# Side-chain requirements of a minibinder against the S-Ena endospore appendage

The binder covered a patch of strands and adjoining loops on the bacterial S-Ena type endospore appendage. This surface comprised a loop of valine, leucine and proline, a threonine-rich stretch of strands, and an edge bearing several glutamates. The starting design, a minibinder of 94 residues, lay across it with two helices.

Target sequence: MCNSQNRDYCCCPSPQIIQEKICGNFRLQEGTSFEVWNAVTDTGVIQGTFEIFSSSINEGVLPITGTINPGAIVITASPGNSVTSTILNPTSFNIEGEQNDSGTYCITLYKRIPQ

Starting design: GLSEKEKELIKELVEKYVKRIKRILDRNGYSAEIEVEYDEEAEGEELELPKKEEDEVYVAGYKIKFKLENEDALKILEVIFRPLLKEIKKILNN

Folding the sequences together gives this model.
């Protein structure tokens, strides 16, 4: 049943922008790309902020590298440091590094919920 | 001049970074050729980031030549080269 504060209005949900945060830990394998997030199964995202923190115990000479599509936007995090980037209409986020590189990621997504 | 130990550490480092760049470009559909060669005459050259309209840069005696299809690929090079320059400075400063 629609609940209207004004006469004759139908109670349809307004379009909404919601925020979703996804954080996790990772340990990487050399030569593989860790797919953290993809828009195919998580639709409606209009903006995302992608953060990588590289653990201070990481010993590799290559930083942990994140790639955000479209446009292959690259971010790097050296041991003990974090990096973040905010991208409009992102489609994917992947992380790679050297064997046993560890860290955390955090993704903040803004989504439009269709009527 | 660079010591033999420094030359070997820098060679290994440059090769690892170039391999990472090639992998990222390939996974994202960019066609690129990147070649690395040693140039003794460039051992004293300052480290620099790749710039638009350049097809080669020098890193501590190494010439890195590249052929890239678009500016997005150049941005990937720039982002990866920044930490490479920091690591090379560590080697040169002990």
């Amino acid at each position: 049943m629609c609940n209207s504060q004004n006469r004759d209005y139908c109670c349809c949900p307004s379009p909404q922008i919601i925020q979703e945060k996804i954080c996790g830990n990772f340990r990487l394998q050399e030569g593989t790309s860790f797919e953290v997030w993809n828009a195919v199964t998580d639709t409606g995202v209009i903006q995302g902020t992608f953060e990588i923190f590289s653990s201070s115990i990481n010993e590799g000479v290559l930083p942990i590298t994140g790639t955000i599509n479209p446009g292959a936007i690259v971010i790097t995090a050296s041991p003990g440091n974090s990096v973040t980037s905010t991208i409009l209409n992102p489609t994917s986020f992947n992380i790679e590094g050297e064997q046993n590189d560890s860290g955390t990621y955090c993704i903040t997504l803004y989504k439009r919920i269709p009527q | 001049g660079l010591s033999e130990k420094e030359k070997e550490l820098i060679k290994e480092l440059v090769e690892k970074y170039v391999k990472r760049i090639k992998r990222i470009l390939d996974r994202n559909g960019y066609s690129a050729e990147i070649e690395v060669e040693y140039d003794e005459e460039a051992e004293g050259e300052e480290l620099e980031l790749p710039k638009k309209e350049e097809d080669e840069v020098y890193v501590a005696g190494y010439k890195i030549k590249f052929k890239l299809e678009n500016e997005d690929a150049l941005k990937i090079l720039e982002v990866i080269f920044r930490p490479l320059l920091k690591e090379i400075k560590k080697i040169l400063n002990n």

Nothing here was measured: the structures were predicted, and every statement about binding was inferred from them. In each trial, a script applied mutations to the best design so far, termed the template. They were carried forward only if the variant replaced that template.

## Helix 1 along the target's strands and loops

Trial 1 introduced R27H in helix 1. Binder Arg27 had lain against target Ser33, with a hydrogen bond to the backbone of Gly31 and a salt bridge to Glu96. Predicted binding was much weaker. Histidine retained only the Ser33 contact, and binder Arg20 also lost its salt bridge to target Glu96. A short, largely uncharged ring probably could not span the same polar groups.

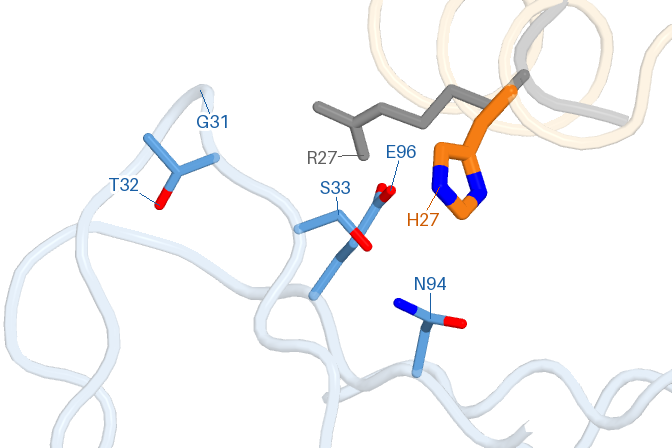
R27H near target Gly31, Ser33 and Glu96, with the old side chain in gray, the new one in orange and target residues in blue. Dashes in these pictures mark polar contacts in a single prediction; only those that persist from model to model count as bonds in the text.

In trial 2, R27K replaced the same arginine, and the variant was a poorer predicted binder. Lysine hydrogen-bonded to target Ser33 but engaged neither Gly31 nor Glu96, and binder Arg20 again lost its salt bridge. Positive charge alone thus seemed insufficient without the reach and branched hydrogen bonding of a guanidinium group.

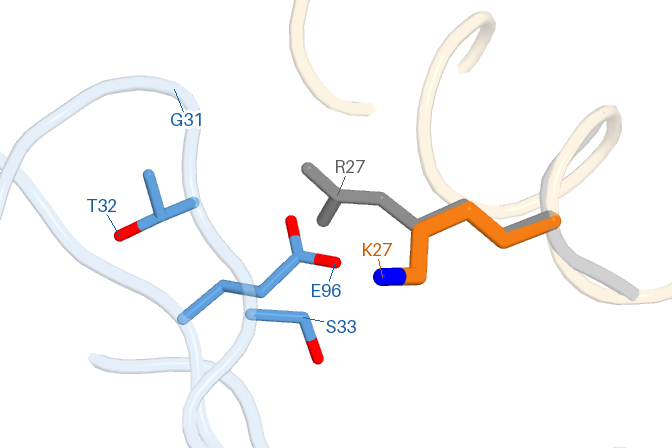
R27K beside target Gly31, Thr32, Ser33 and Glu96.

Trial 3 tested Y17E, also in helix 1, where the tyrosine had rested on target Leu62 and Pro63 and hydrogen-bonded to the backbone of Val61. The mutation was predicted to be strongly deleterious. Glutamate touched only Leu62, and binder Lys16 and Arg20 both lost contact with that leucine. A carboxylate was presumably a poor partner for this nonpolar loop, and it could not donate a hydrogen bond as the tyrosine hydroxyl could.

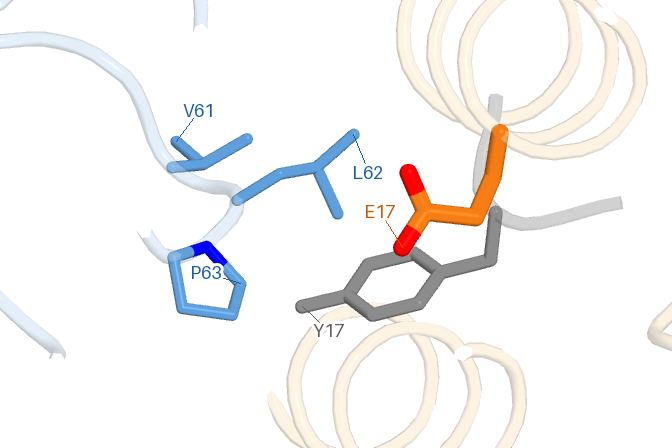
Y17E at target Val61, Leu62 and Pro63.

## Helix 2 and the threonine-rich face

Trial 4 combined D72Q/I80T in helix 2. Binder Asp72 had made no lasting contact with the target, and Ile80 had only grazed target Val74. The pair was expected to hurt binding. Gln72 brushed target Gly71, and Thr80 brushed target Thr65 and Val74, while binder Tyr17 lost its hydrogen bond and its hold on target Leu62. That indirect disturbance may have been responsible, but neither mutation was tested alone.

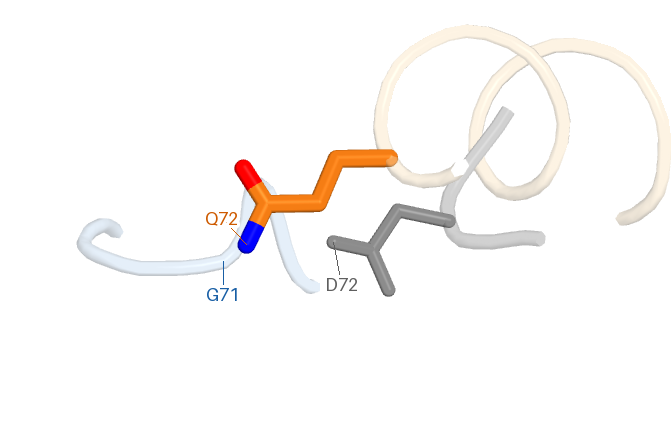
D72Q near target Gly71.

In trial 5, K19R/P83W altered both helices. Binder Lys19 had no persistent partner on the target, whereas Pro83 had sat against target Pro63. Predicted binding was stronger, and the variant became the template. Trp83 kept the contact with target Pro63, extended over Thr76 and Ser78, and hydrogen-bonded to Thr76. Elsewhere, the salt bridge of binder Arg20 moved from target Glu96 to Glu98. Since binder Arg19 stayed clear of the target, the broad indole ring was the likelier contributor, although this trial did not separate the two mutations.

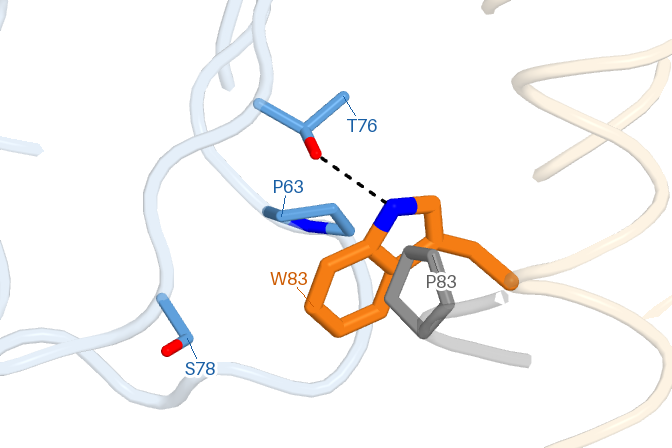
P83W with target Pro63, Thr76 and Ser78.

Trial 6 applied I80A/W83F, replacing an isoleucine that now skimmed target Thr65 and the tryptophan spanning target Pro63, Thr76 and Ser78. The combination was predicted to be neutral and was not retained. Ala80 made no stable contact, while Phe83 still covered target Pro63 and Thr76, without the hydrogen bond or the Ser78 contact. Unless the mutations offset each other, aromatic packing appeared to matter more than the indole hydrogen bond.

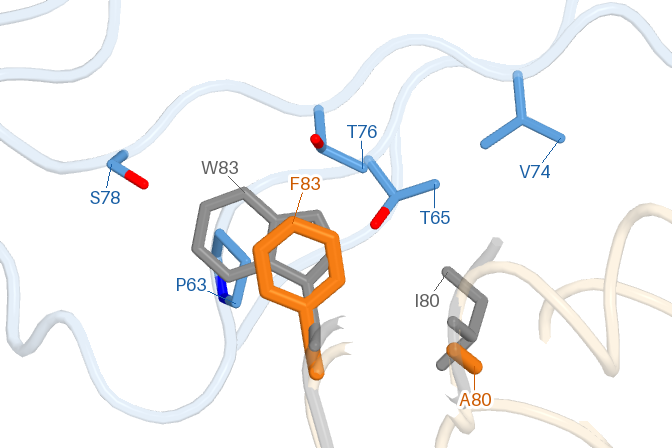
I80A/W83F among target Pro63, Thr65, Val74, Thr76 and Ser78.

Trial 7 changed that tryptophan alone, through W83V. This gave a poorer predicted binder than the template. Valine reached only target Pro63, as the original proline had, and binder Asn28 lost a hydrogen bond to target Asn94. The result supported the inference that position 83 benefited from a side chain large enough to bridge target Pro63 and Thr76.

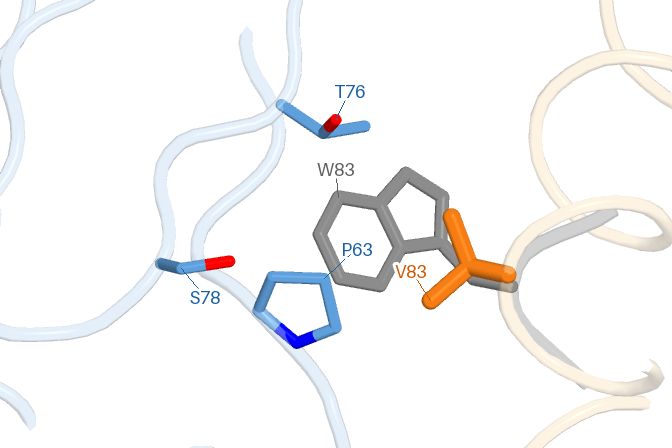
W83V facing target Pro63, Thr76 and Ser78.

## The middle of the interface and the binder's loops

Trial 8 introduced R20W/Y30L. In helix 1, Arg20 had run along target Leu62, Glu96 and Gly97, hydrogen-bonded to Thr65 and the Pro63 backbone, and paired with Glu98. Tyr30, in a binder loop, had lightly touched target Asn69 and Ala72. The mutations were expected to hurt binding severely. Trp20 lay on target Leu62, Pro63 and Thr65 with none of the polar interactions, and Leu30 stayed at the fringe of target Ala72. Loss of the arginine network was the most plausible cause, though Y30L may have contributed.

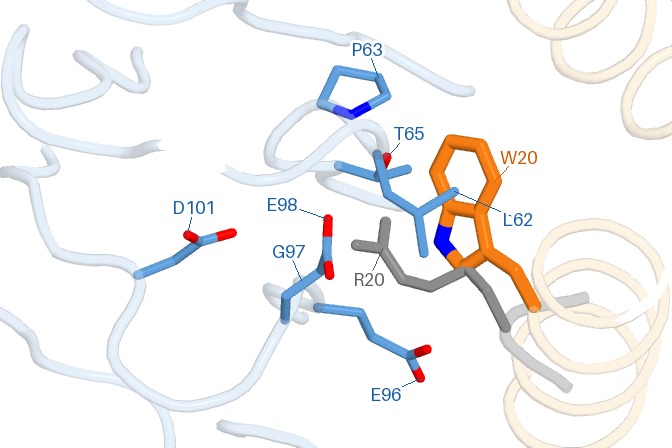
R20W amid target Leu62, Pro63, Thr65, Glu96 and Glu98.

In trial 9, E69G removed a binder loop glutamate that had no regular contact with the target. Predicted binding was essentially unchanged, so the template stood. Glycine likewise made no contact, although binder Trp83 slipped off target Ser78. The position was probably too remote from the interface to matter much.

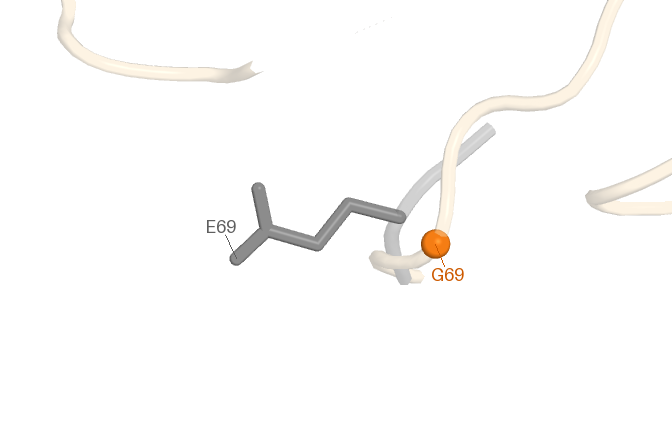
E69G, with no target residue near enough to be drawn.

Trial 10 tested G61Y/V79P. Binder Gly61 had occupied a loop without engaging the target, and Val79, in helix 2, had leaned on target Val74. The variant was a far poorer predicted binder. Tyr61 found no partner and Pro79 still met target Val74, but binder Arg20, Arg27 and Asn28 lost interactions with target Glu98, Asn94 and Thr67, respectively. Contacts at the mutated sites did not explain the outcome. Proline may have strained the helix, or tyrosine may have crowded a loop suited to glycine.

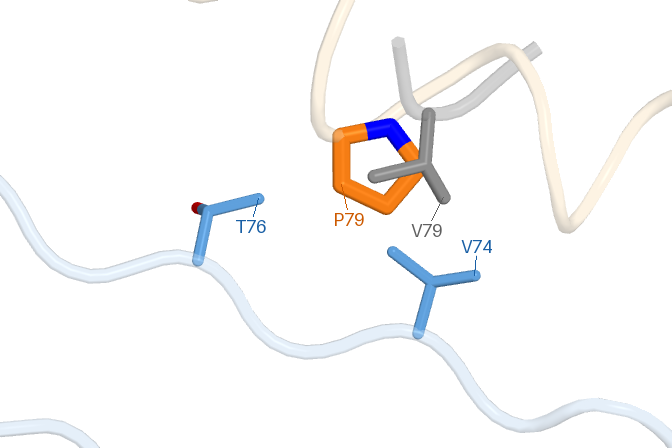
V79P next to target Val74 and Thr76.

Trial 11 made I76D/W83Y in helix 2, where Ile76 had covered target Ala72 and Val74, and Trp83 had spanned target Pro63, Thr76 and Ser78. The pair was predicted to be highly deleterious. The binder could not be placed reliably on the target, so no new contacts could be assigned. Because phenylalanine had seemed acceptable at position 83, a charged aspartate facing nonpolar residues was the more likely fault, but this remained conjecture.

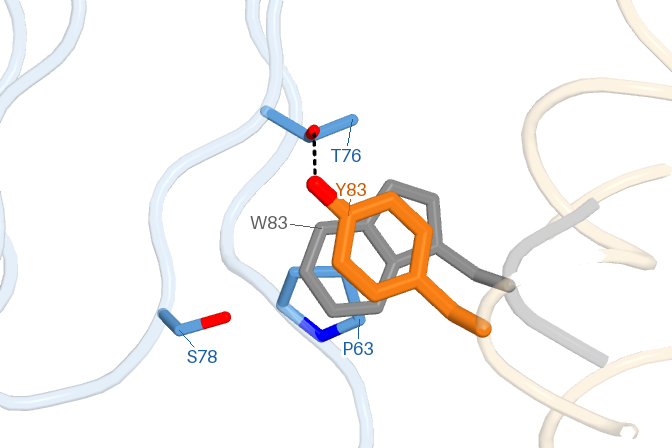
W83Y shown with target Pro63, Thr76 and Ser78.

## The target's acidic edge and nonpolar loop

In trial 12, K16R replaced a helix 1 lysine that had rested against target Leu62. The mutation was predicted to be beneficial and joined K19R/P83W in the template. Arg16 preserved that packing and added salt bridges to target Glu59 and Glu98, although binder Trp83 no longer touched target Ser78. As the charge was unchanged, the gain probably came from the longer reach and wider head group of arginine.

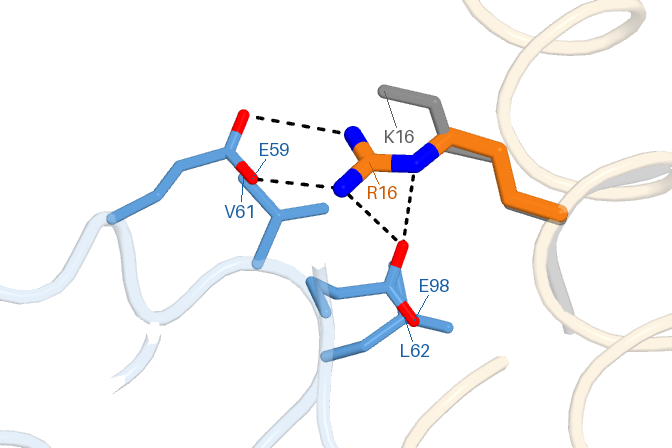
K16R with target Glu59, Val61, Leu62 and Glu98.

Trial 13 examined Y17A, at the tyrosine that contacted target Leu62 and hydrogen-bonded to the Val61 backbone. Predicted binding became far weaker. Alanine scarcely reached Leu62, and binder Arg16, Ile76 and Glu87 lost their packing against target Leu62, Val74 and Val61, respectively. These scattered losses suggested that the tyrosine helped to seat both helices.

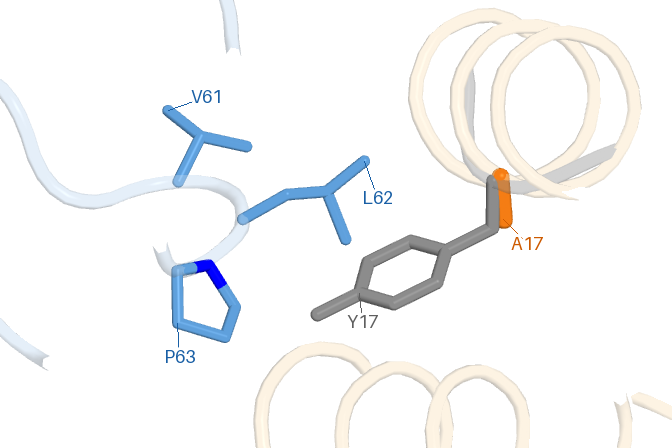
Y17A opposite target Val61, Leu62 and Pro63.

Trial 14 combined R16I/R23Y in helix 1. Arg16 had bridged target Glu59 and Glu98 while touching Leu62, and Arg23 had lain along target Gly31 and Glu96. Together the mutations were expected to hurt binding greatly. Ile16 touched only target Val61, and binder Arg20 lost its hydrogen bond to target Thr65. Tyr23 spread onto target Thr32 and Ser33 and hydrogen-bonded to the Gly31 and Ser33 backbones. The lost salt bridges plausibly outweighed these additions, although the two effects were not separated.

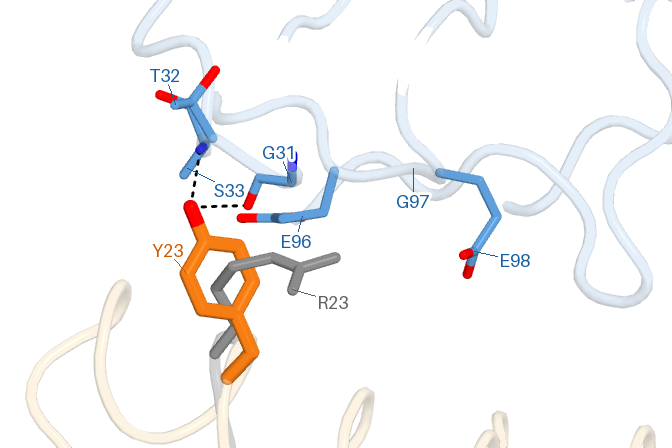
R23Y alongside target Gly31, Thr32, Ser33 and Glu96.

In trial 15, R23H alone replaced the arginine lying on target Gly31 and Glu96. The variant was a comparable predicted binder, and the template was kept. Histidine retained both contacts, added target Thr32 and Ser33, and hydrogen-bonded to the Thr32 backbone, while binder Arg27 lost contact with target Asn94. Position 23 therefore seemed able to accommodate a ring, with no evident net gain from the extra contacts.

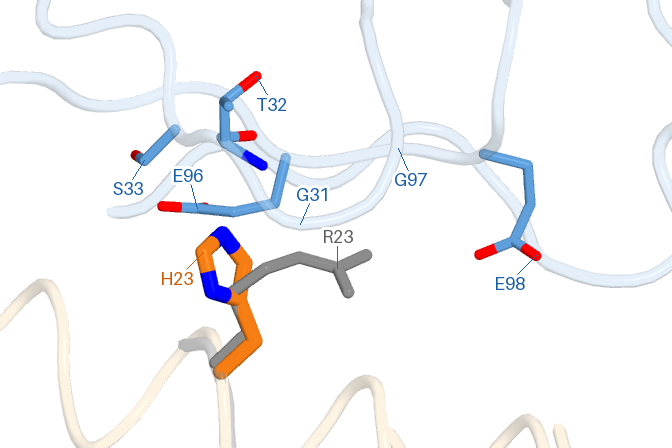
R23H near target Gly31, Thr32, Ser33 and Glu96.

Trial 16 introduced Y17L/W83F. Tyr17 had engaged target Leu62 and the Val61 backbone, and Trp83 had covered target Pro63 and Thr76, hydrogen-bonding to the latter. Predicted binding was much weaker. Leu17 made only glancing contact with target Leu62, and Phe83 shifted from target Thr76 to lie over Val61, Leu62 and Pro63. Given the earlier variants at both positions, removal of the tyrosine was the probable cause, implying that hydrophobicity alone could not replace its ring and hydroxyl.

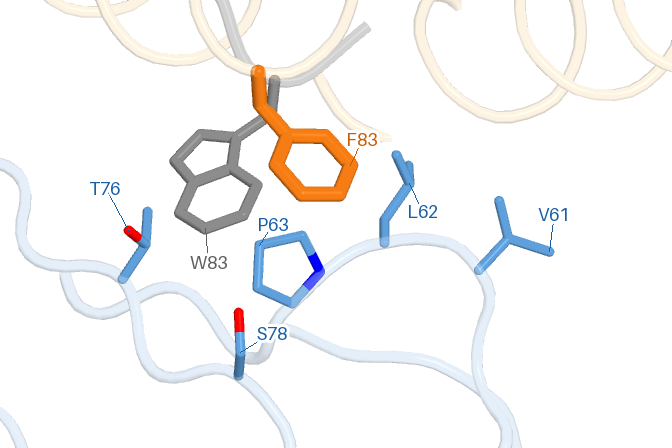
W83F with target Val61, Leu62, Pro63 and Thr76.

Trial 17 tested R20V/E87Y. Arg20 had made polar interactions with target Pro63, Thr65 and Glu98 and packed along Leu62, Glu96 and Gly97, while Glu87, in helix 2, had touched target Val61. The combination was predicted to be deleterious. Val20 kept only target Leu62, whereas Tyr87 stayed on target Val61 and gained a hydrogen bond to the Gly60 backbone. As in trial 8, loss of the arginine network offered the simplest explanation, and any compensation by E87Y remained unresolved.

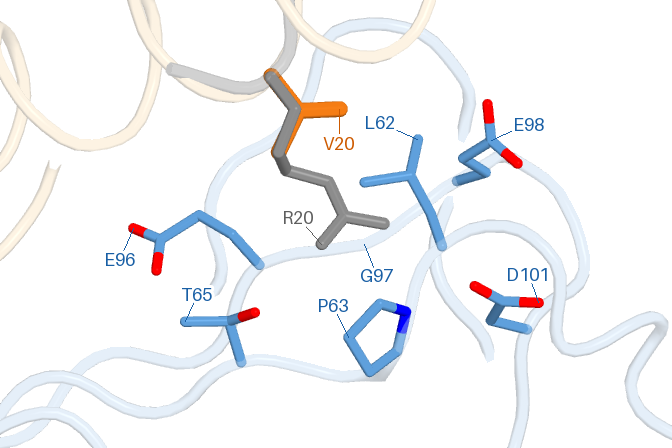
R20V among target Leu62, Pro63, Thr65, Glu96 and Glu98.

## The interface as a whole

The best design carried K16R/K19R/P83W. It was a far better predicted binder than the starting design, and its interface was modelled with confidence.

Final design: GLSEKEKELIKELVERYVRRIKRILDRNGYSAEIEVEYDEEAEGEELELPKKEEDEVYVAGYKIKFKLENEDALKILEVIFRWLLKEIKKILNN

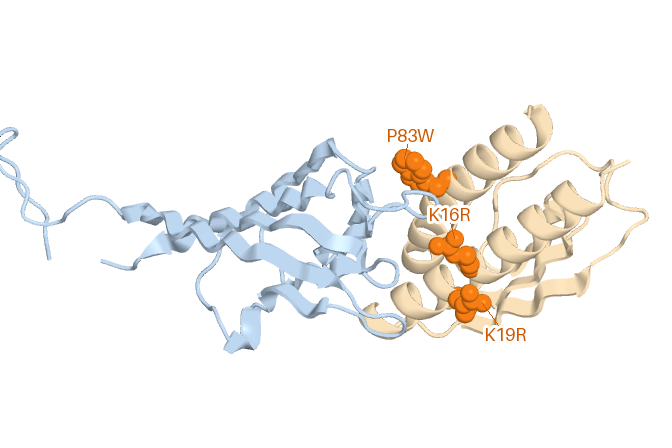
The final complex, with the target in pale blue, the binder in pale orange and the K16R/K19R/P83W side chains as orange spheres.

On helix 1, the predictions favored arginine at position 16, to pair with target Glu59 and Glu98, and at position 20, to link target Glu98, Thr65 and the Pro63 backbone. Arginine was also preferred at position 27, which finally lay against target Ser33 and Asn94. Position 17 called for tyrosine, which could both pack against target Leu62 and hydrogen-bond to the Val61 backbone. On helix 2, the predictions favored a large aromatic residue at position 83 across target Pro63 and Thr76 and, less certainly, aliphatic residues at positions 76 and 79 over target Val74. Binder positions 23, 69 and perhaps 80 tolerated some change.

The predictions disfavored lysine in place of arginine at positions 16 and 27, every tested replacement of Tyr17, and small side chains at position 83. On the evidence of paired mutations only, they also argued against nonpolar residues at positions 16 and 20, a negative charge at position 76, and proline at position 79.